User: What are the two sequences?

Expert: The target is a DsrE/DsrF family intracellular sulfur oxidation protein from Pseudomonadota, possibly one domain of it: MTILRRWFAAILLSLLSCTAAQGAQKEEKVVYHVNDASNATAALRNIRNHLDASPQATIVLVAHGPGIDFLLDGAIDKQGTPYDVVVRELVKRGVSFRVCNNTLQGRNIDRQRVLPEAVIVPSGVAELSRLQAQEGYVYIKP

The starting binder is a nanobody: QVQLQESGGGLVQAGGSLRLSCAASGSDSIIVRMGWYRQAPGKQREFVAISVGDKTKYAGSVKGRFTISRDNAKNTVYLQMNSLEPEDTAVYYCNVLNIEGLYWGQGTQVTVSA

Predicted starting complex, target first:
Amino acid sequence: MTILRRWFAAILLSLLSCTAAQGAQKEEKVVYHVNDASNATAALRNIRNHLDASPQATIVLVAHGPGIDFLLDGAIDKQGTPYDVVVRELVKRGVSFRVCNNTLQGRNIDRQRVLPEAVIVPSGVAELSRLQAQEGYVYIKP
Amino acid sequence: QVQLQESGGGLVQAGGSLRLSCAASGSDSIIVRMGWYRQAPGKQREFVAISVGDKTKYAGSVKGRFTISRDNAKNTVYLQMNSLEPEDTAVYYCNVLNIEGLYWGQGTQVTVSA
């Protein structure tokens, strides 16, 4: 009788410990790094799934180098699907898309080519660093 | 340039209700998300509720007791807090998100006495 009560008490304490951890959620801030447009479709899908699971997450995508190409006017994926529809959907859900100006200048790309929903920043890598070091963003590279 | 003004906090006995409001002004862009966080002394700021598009989400600790709503014409978000418990005592912050960034209010104190 007393041995069985010890086992039930231990099981109940274990269950209580597990349930107590579910209530608190910290501010969730995430930066997605895209340095190659071949990963853009996966990044956009990951962000959509992330927001479906955690609509409270604050999401920034930073693109630089070849990664900016999917944020230029008229950009399409390998199947011919336009990126701008998904980008606009995600902006309406609060995602900020940030494009490296140093990349635009180095590739002689006119700033008018960047989708109007995107934000141009001076340096993509500096923006990635600032968001993590100064604002506590968690880093993801799809 | 976005300015947030919370109101509606105060002292209430356990089991009571409060309604918080937060008015946003000065946004040049559409506000895509409005939400509430809270911070008890010595703890990290924690999620309470958000409204984005036609969707809402609640922290598990407040689900069923708290209701978020917003008036997009006034850029105002509300938090109806029912069945308040001493553990709900905190400074409540609203936040808003537009394309330019995330903005925080200065907070309103909610104190729930036993």

User: Where does it sit?

Expert: Numbering each chain sequentially, the site spans the target's loops at Gln25 to Glu27 and Pro55 to Ala57, a helix end around Arg93, and strand residues including Thr58 and Val119. The binder uses all three CDRs, plus framework residues Tyr37 and Trp104 against target Glu27, and Phe47 against target Gln25 and Gln56. All structures and binding changes here are computed predictions, not observations. Each mutant is compared with the template, the best design up to that point.

User: Binder Arg33 in CDR1 hydrogen-bonds to target Thr58 and the backbone of Gln56 and Ala57. How would binding shift with asparagine in its place?

Expert: It would probably weaken sharply, and no reliable binding pose emerges. Asparagine can donate hydrogen bonds too, but it is uncharged and likely too short to reach that loop.

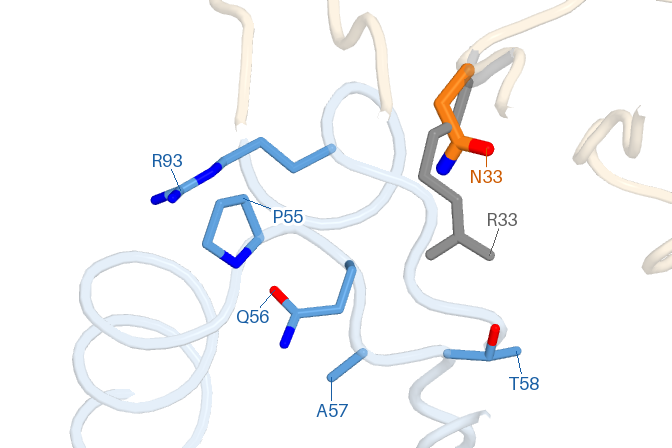
Asparagine in place of Arg33, overlaid on the template's pose near target Gln56, Ala57 and Thr58, with the old side chain gray, the new orange and the target blue. Each close-up shows one of several predicted models, with close polar atoms joined by dashes; the text goes by what most predictions agree on, which may be fewer bonds.

User: Binder Asn98 in CDR3 has no lasting target contact. What does threonine there do to complex formation?

Expert: Complex formation is predicted to be favoured, and this mutant becomes the template. Thr98 makes no lasting contact either. Elsewhere, binder Val32 gains contact with target Arg93 as Val52 loses it, binder Arg33 settles against target Gln56, and binder Lys57 loses a hydrogen bond to target Ala53. The effect may be indirect, through the shape of CDR3.

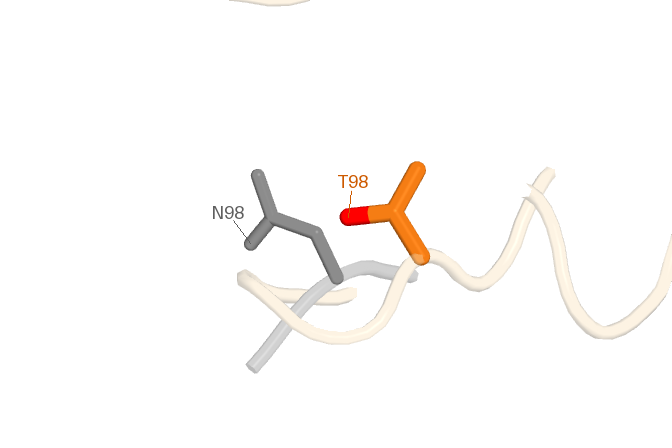
Threonine in place of Asn98, with no target residue close enough to draw.

User: Binder Leu97 in CDR3 only grazes target Thr58 and Gly94. Does glutamine there improve on the template?

Expert: No, predicted binding declines steeply, with no dependable pose. So light a contact hardly explains that. Leucine's nonpolar bulk may support the loop or shield the interface in a way glutamine cannot.

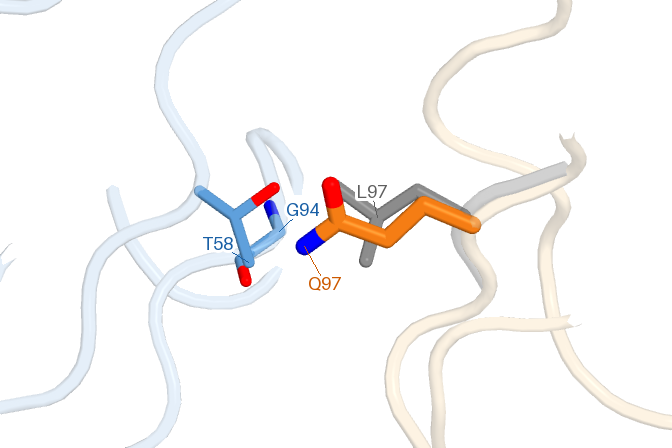
Glutamine in place of Leu97, overlaid on the template's pose by target Thr58 and Gly94.

User: Take isoleucine in place of both Val32 and Val52, leucine in place of Ile50, and aspartate in place of Leu102. Val32 rests on target Arg93 and Gly94, and Ile50 on Pro55 and Gln56. Val52 brushes target Pro55, and Leu102 brushes Glu27, Lys29 and Thr58. How does this compare?

Expert: It is predicted to bind far worse, without a settled pose. Aspartate might be repelled by target Glu27, or the reshaped hydrophobic residues might fit poorly; the causes cannot be separated.

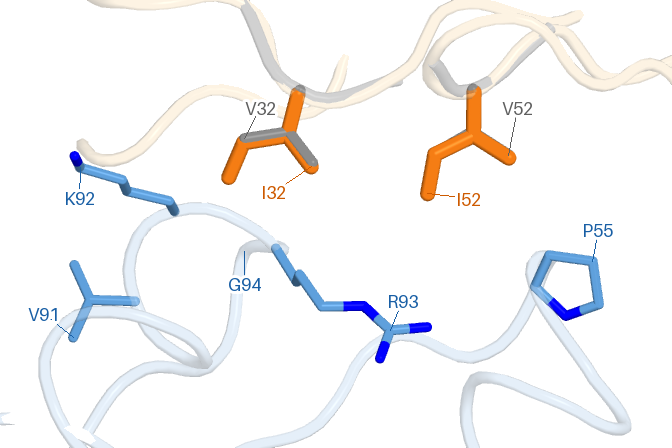
Isoleucine in place of Val32 and Val52, overlaid on the template's pose near target Pro55, Arg93 and Gly94.

User: Is the interaction reinforced by leucine in place of Arg33, phenylalanine in place of Ile50, serine in place of Val52 and glutamate in place of Leu102, all starting from the contacts described?

Expert: No, it is likely badly undermined, and the model cannot place the binder with confidence. Leucine cannot make Arg33's hydrogen bonds, which might suffice as an explanation, though the other substitutions may contribute.

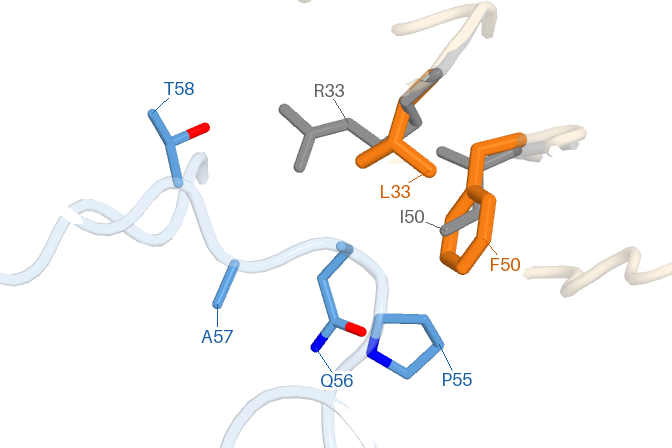
Leucine in place of Arg33 and phenylalanine in place of Ile50, overlaid on the template's pose by target Pro55 to Thr58.

User: Binder Lys57 in CDR2 lies against target Pro55 and Gln56, hydrogen-bonding to the latter. Does glycine there hurt, together with tyrosine in place of Val32, valine in place of Ile50 and glutamine in place of Leu97?

Expert: Yes, predicted binding suffers greatly, and no clear pose remains. Gln97 does that much by itself, so this says little about the others.

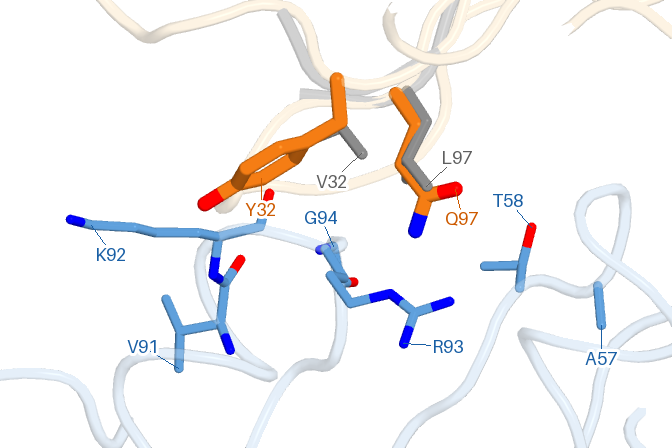
Tyrosine in place of Val32 and glutamine in place of Leu97, overlaid on the template's pose near target Thr58, Arg93 and Gly94.

User: How would binding shift with isoleucine in place of Val32, valine in place of Ile50 and phenylalanine in place of the lightly touching Leu102?

Expert: It would likely weaken greatly, with no trustworthy pose. All three stay hydrophobic, so shape may matter: position 32 grows beside the target's helix end, while position 50 shrinks beside its Pro55 loop. No single substitution can be blamed.

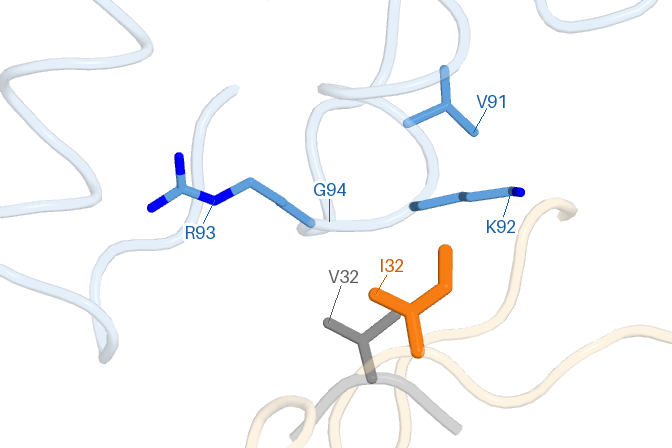
Isoleucine in place of Val32, beside target Val91 to Gly94.

User: Binder Gly53 in CDR2 has no steady contact. What do you predict for alanine there, with threonine in place of Val32, histidine in place of Lys57 and arginine in place of Leu102?

Expert: Complex formation is predicted to be favoured, and all four substitutions enter the template. Arg102 forms salt bridges with target Glu27 and Glu135, despite the like charge of Lys29 nearby. Thr32 meets target Val91, Ala53 and Val52 meet Arg93, and His57 keeps only Pro55. Binder Ile99 gains a backbone hydrogen bond to target Ser96 and binder Glu46 reaches target Ala24, while Arg33 stops lying against Gln56. Pairing a positive charge with the glutamates is a plausible reason, but it is not isolated.

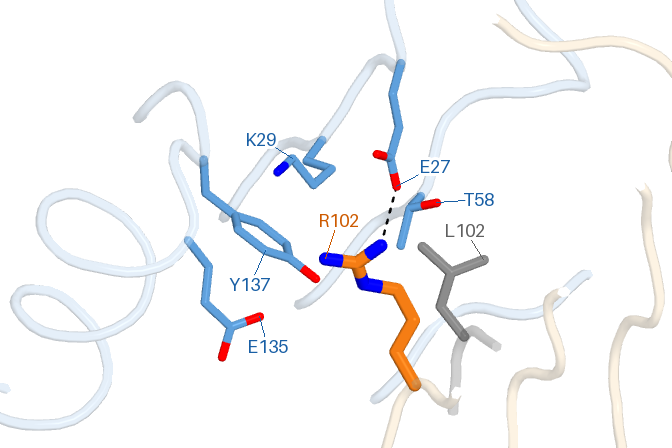
Arginine in place of Leu102, among target Glu27, Lys29, Glu135 and Tyr137.

User: In CDR2, Ile50 now contacts target Gln56, Val52 contacts Arg93, and Ala59 skims Gln25. Is binding improved by methionine in place of Ile50, isoleucine in place of Val52 and valine in place of Ala59?

Expert: No, predicted binding falls a long way, and the pose becomes uncertain. Each side chain gets longer or bulkier, so crowding is possible.

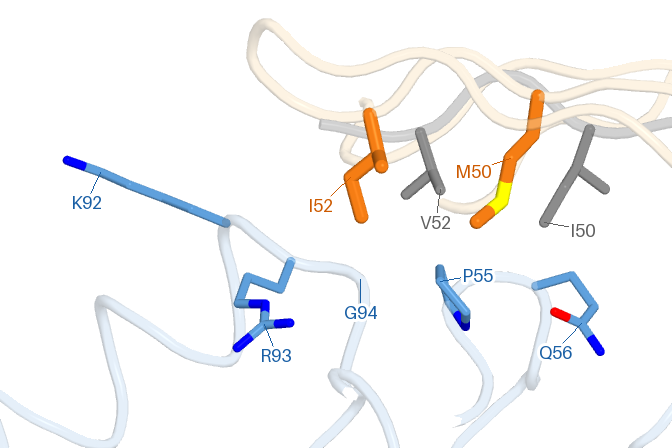
Isoleucine in place of Val52 and methionine in place of Ile50, near target Pro55, Gln56 and Arg93.

User: With Thr32 on target Val91, Val52 on Arg93 and Arg102 bridging the glutamates, how does a mutant with tryptophan, glutamine and histidine at those respective positions compare?

Expert: It is expected to bind much worse, with no convincing pose. Histidine is shorter than arginine and mostly neutral, so the salt bridges probably go, and tryptophan may be too large for position 32.

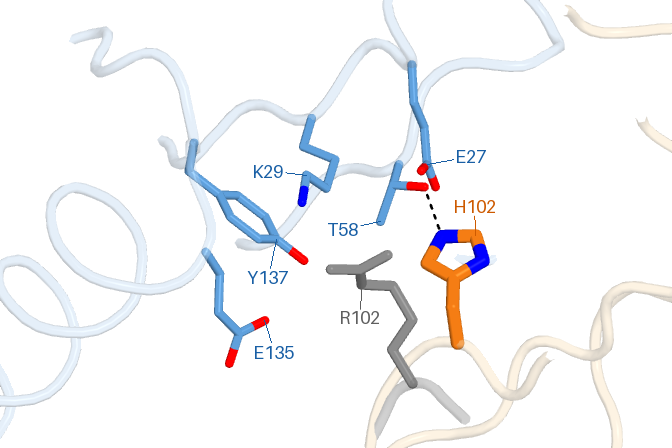
Histidine in place of Arg102, near target Glu27, Lys29 and Glu135.

User: Binder Glu100 in CDR3 leans on target Val119. Is the interaction reinforced by alanine there?

Expert: No, it is likely left as is, and the template keeps Glu100. Alanine only grazes target Arg98 and Val119, suggesting that the glutamate's charge and length add little.

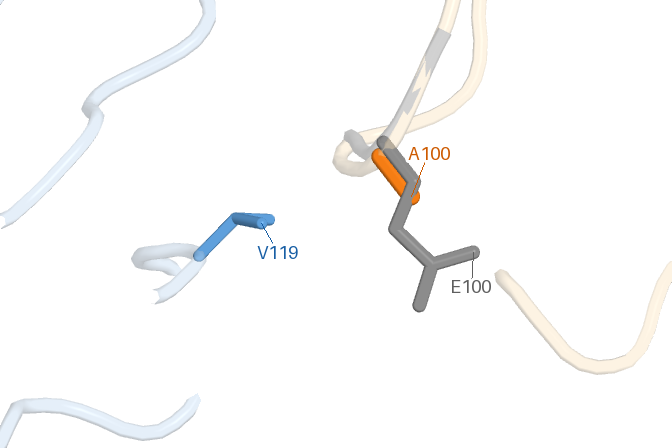
Alanine in place of Glu100, beside target Val119.

User: Besides its backbone bond to target Ser96, binder Ile99 sits against Glu117 and Val119. Does alanine there hurt, with proline in place of Thr32 and arginine in place of Ala59?

Expert: Yes, it is predicted to hurt severely, leaving no reliable pose. Alanine offers less surface to target Val119, and proline could distort CDR1, though neither is tested alone.

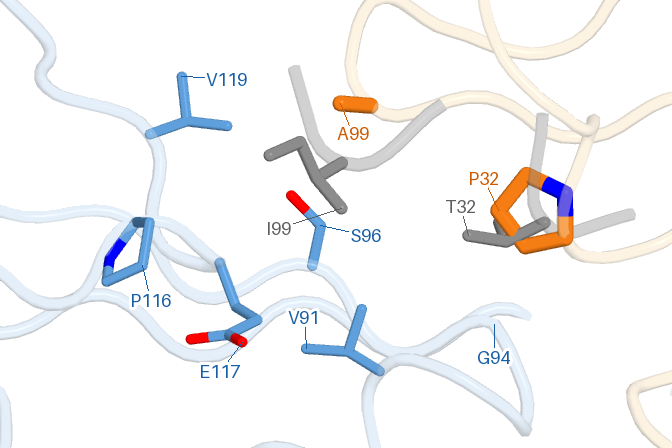
Alanine in place of Ile99 and proline in place of Thr32, near target Val91, Ser96, Glu117 and Val119.

User: His57 touches target Pro55, Leu97 now presses on Thr58, and Ile99 and Glu100 share Val119. How would binding shift with valine in place of His57, histidine in place of Leu97, lysine in place of Ile99 and tyrosine in place of Glu100?

Expert: It would likely weaken. The new residues keep those partners, and Lys99 retains the bond to target Ser96, loses Glu117 and adds a hydrogen bond to Pro116's backbone. Elsewhere, however, binder Arg33 loses its bond to target Thr58, Ile50 its contact with Gln56, and Arg102 its salt bridge with Glu135. Those losses may outweigh the new bond.

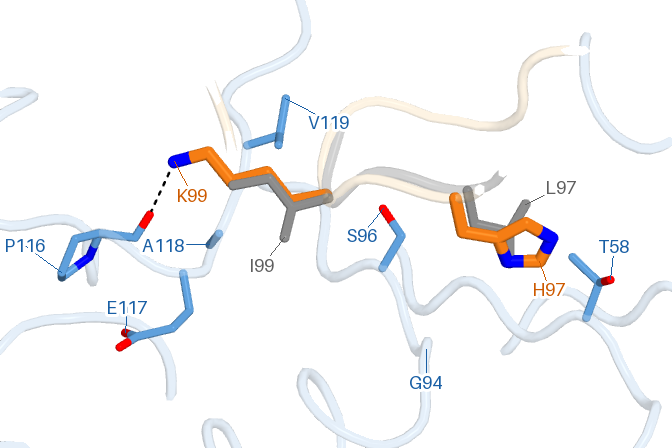
Lysine in place of Ile99 and histidine in place of Leu97, near target Thr58, Ser96, Pro116 and Val119.

User: From the same template contacts, what do you predict for glutamine in place of Val52, asparagine in place of Leu97, threonine in place of Ile99 and phenylalanine in place of Glu100?

Expert: Complex formation is predicted to be strongly disfavoured, with no well-defined pose. Three hydrophobic side chains turn polar, which may strip away useful packing. Asn97 also resembles the poorly tolerated Gln97.

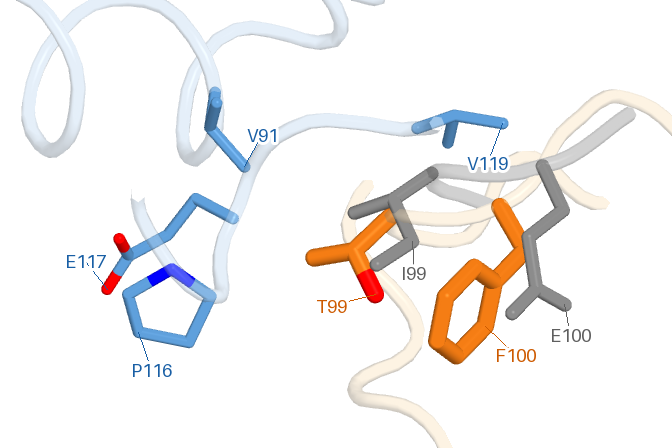
Threonine in place of Ile99 and phenylalanine in place of Glu100, near target Glu117 and Val119.

User: Does binding improve with arginine in place of His57, isoleucine in place of Leu97 and lysine in place of the salt-bridging Arg102?

Expert: No, predicted binding drops sharply, and the binder finds no assured position. Lysine keeps the charge but lacks arginine's broad guanidinium group, which may be needed to span both target glutamates. Either other substitution could also be responsible.

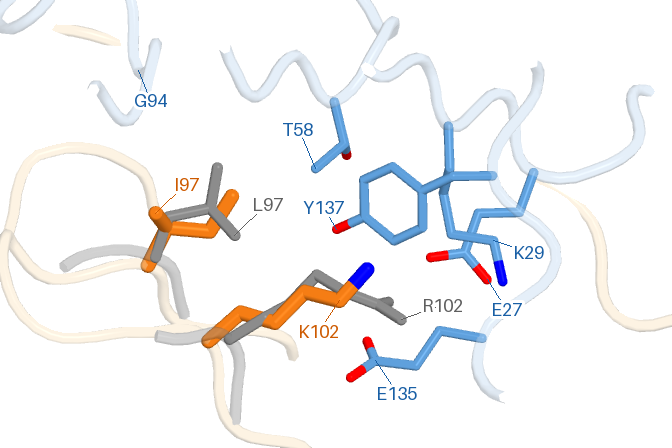
Lysine in place of Arg102 and isoleucine in place of Leu97, overlaid on the template's pose near target Glu27, Thr58 and Glu135.

User: Binder Ile30 in CDR1 and Asp54 in CDR2 have no persistent contacts. How does the binder compare with proline in place of Ile30, glycine in place of Asp54 and alanine in place of Glu100, which touches target Val119?

Expert: It is predicted to bind better and becomes the template. Ala100 rests on target Val119, while Pro30 and Gly54 make no steady contact, so the contacts do not explain the gain. As Ala100 alone is neutral, the other two may help through loop conformation, with proline restricting the backbone and glycine easing a turn.

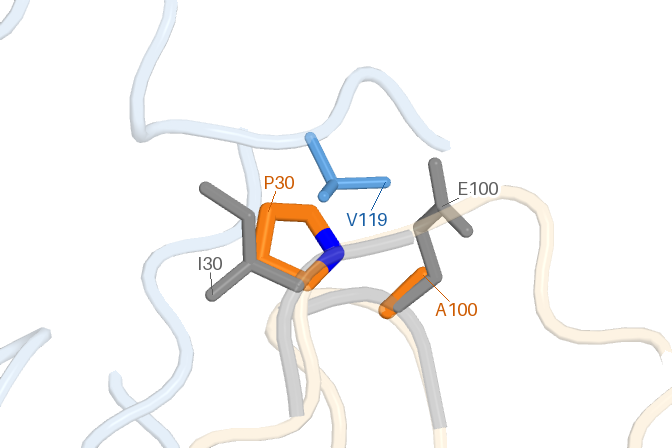
Alanine in place of Glu100 and proline in place of Ile30, with target Val119.

User: Thr32 now just brushes target Val91, Lys92 and Gly94, and Arg102 also hydrogen-bonds to target Tyr137. Arg33 keeps its bonds, and His57 stays on target Pro55. Is the interaction reinforced by serine in place of Thr32, glycine in place of Arg33, tyrosine in place of His57 and proline in place of Arg102?

Expert: No, it is likely severely undermined, with no credible pose. Removing both arginines probably takes away the main polar anchors.

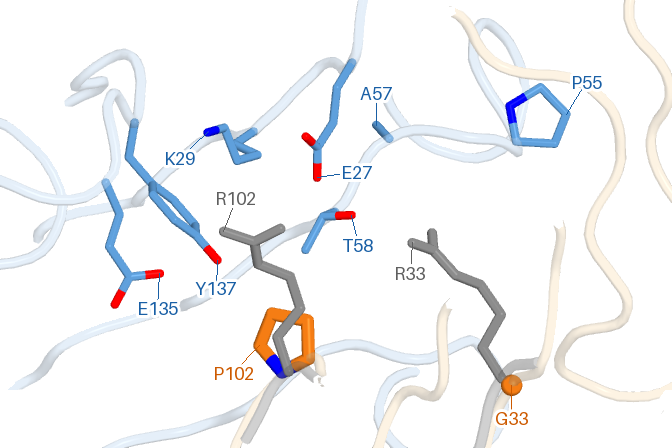
Proline in place of Arg102 and glycine in place of Arg33, overlaid on the template's pose near target Glu27, Thr58, Glu135 and Tyr137.

User: Which design is best overall?

Expert: The one carrying Pro30, Thr32, Ala53, Gly54, His57, Thr98, Ala100 and Arg102. It is predicted to bind far better than the starting binder, with a confidently modelled interface: QVQLQESGGGLVQAGGSLRLSCAASGSDSPITRMGWYRQAPGKQREFVAISVAGKTHYAGSVKGRFTISRDNAKNTVYLQMNSLEPEDTAVYYCNVLTIAGRYWGQGTQVTVSA

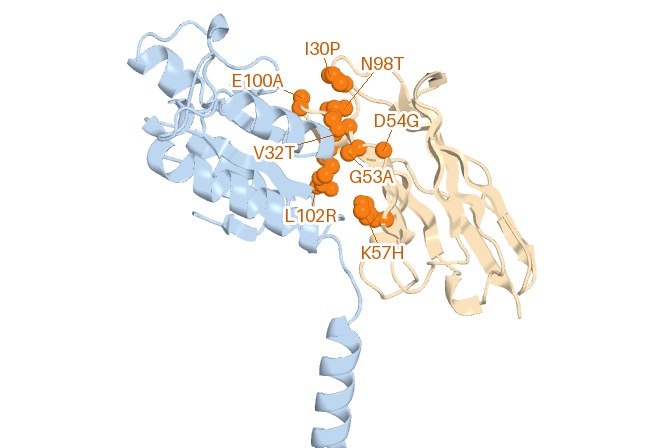
The final complex, with the target pale blue, the binder pale orange and the side chains that differ from the start as orange spheres.

User: So what does this target want from a binder?

Expert: The predictions favour arginine at binder position 33, hydrogen-bonding to target Gln56, Ala57 and Thr58, and at 102, reaching Glu27, Glu135 and Tyr137. They favour modest hydrophobic side chains nearby: Leu97 on target Thr58, Ile50 on Gln56, Val52 and Ala53 on Arg93, and Ile99 on Val119, with its backbone bonded to Ser96. Binder His57 covers target Pro55, while framework Tyr37, Gln44, Phe47 and Trp104 hold the target's Gln25 to Glu27 loop. Position 100 accepts glutamate or alanine, and loop residues without target contacts can matter, as Thr98 suggests.

The predictions argue most directly against asparagine at 33 and glutamine at 97. They also discourage enlarging position 32, altering 50 or 52, and replacing Arg102 or putting an acid there, though that evidence comes only from combined substitutions.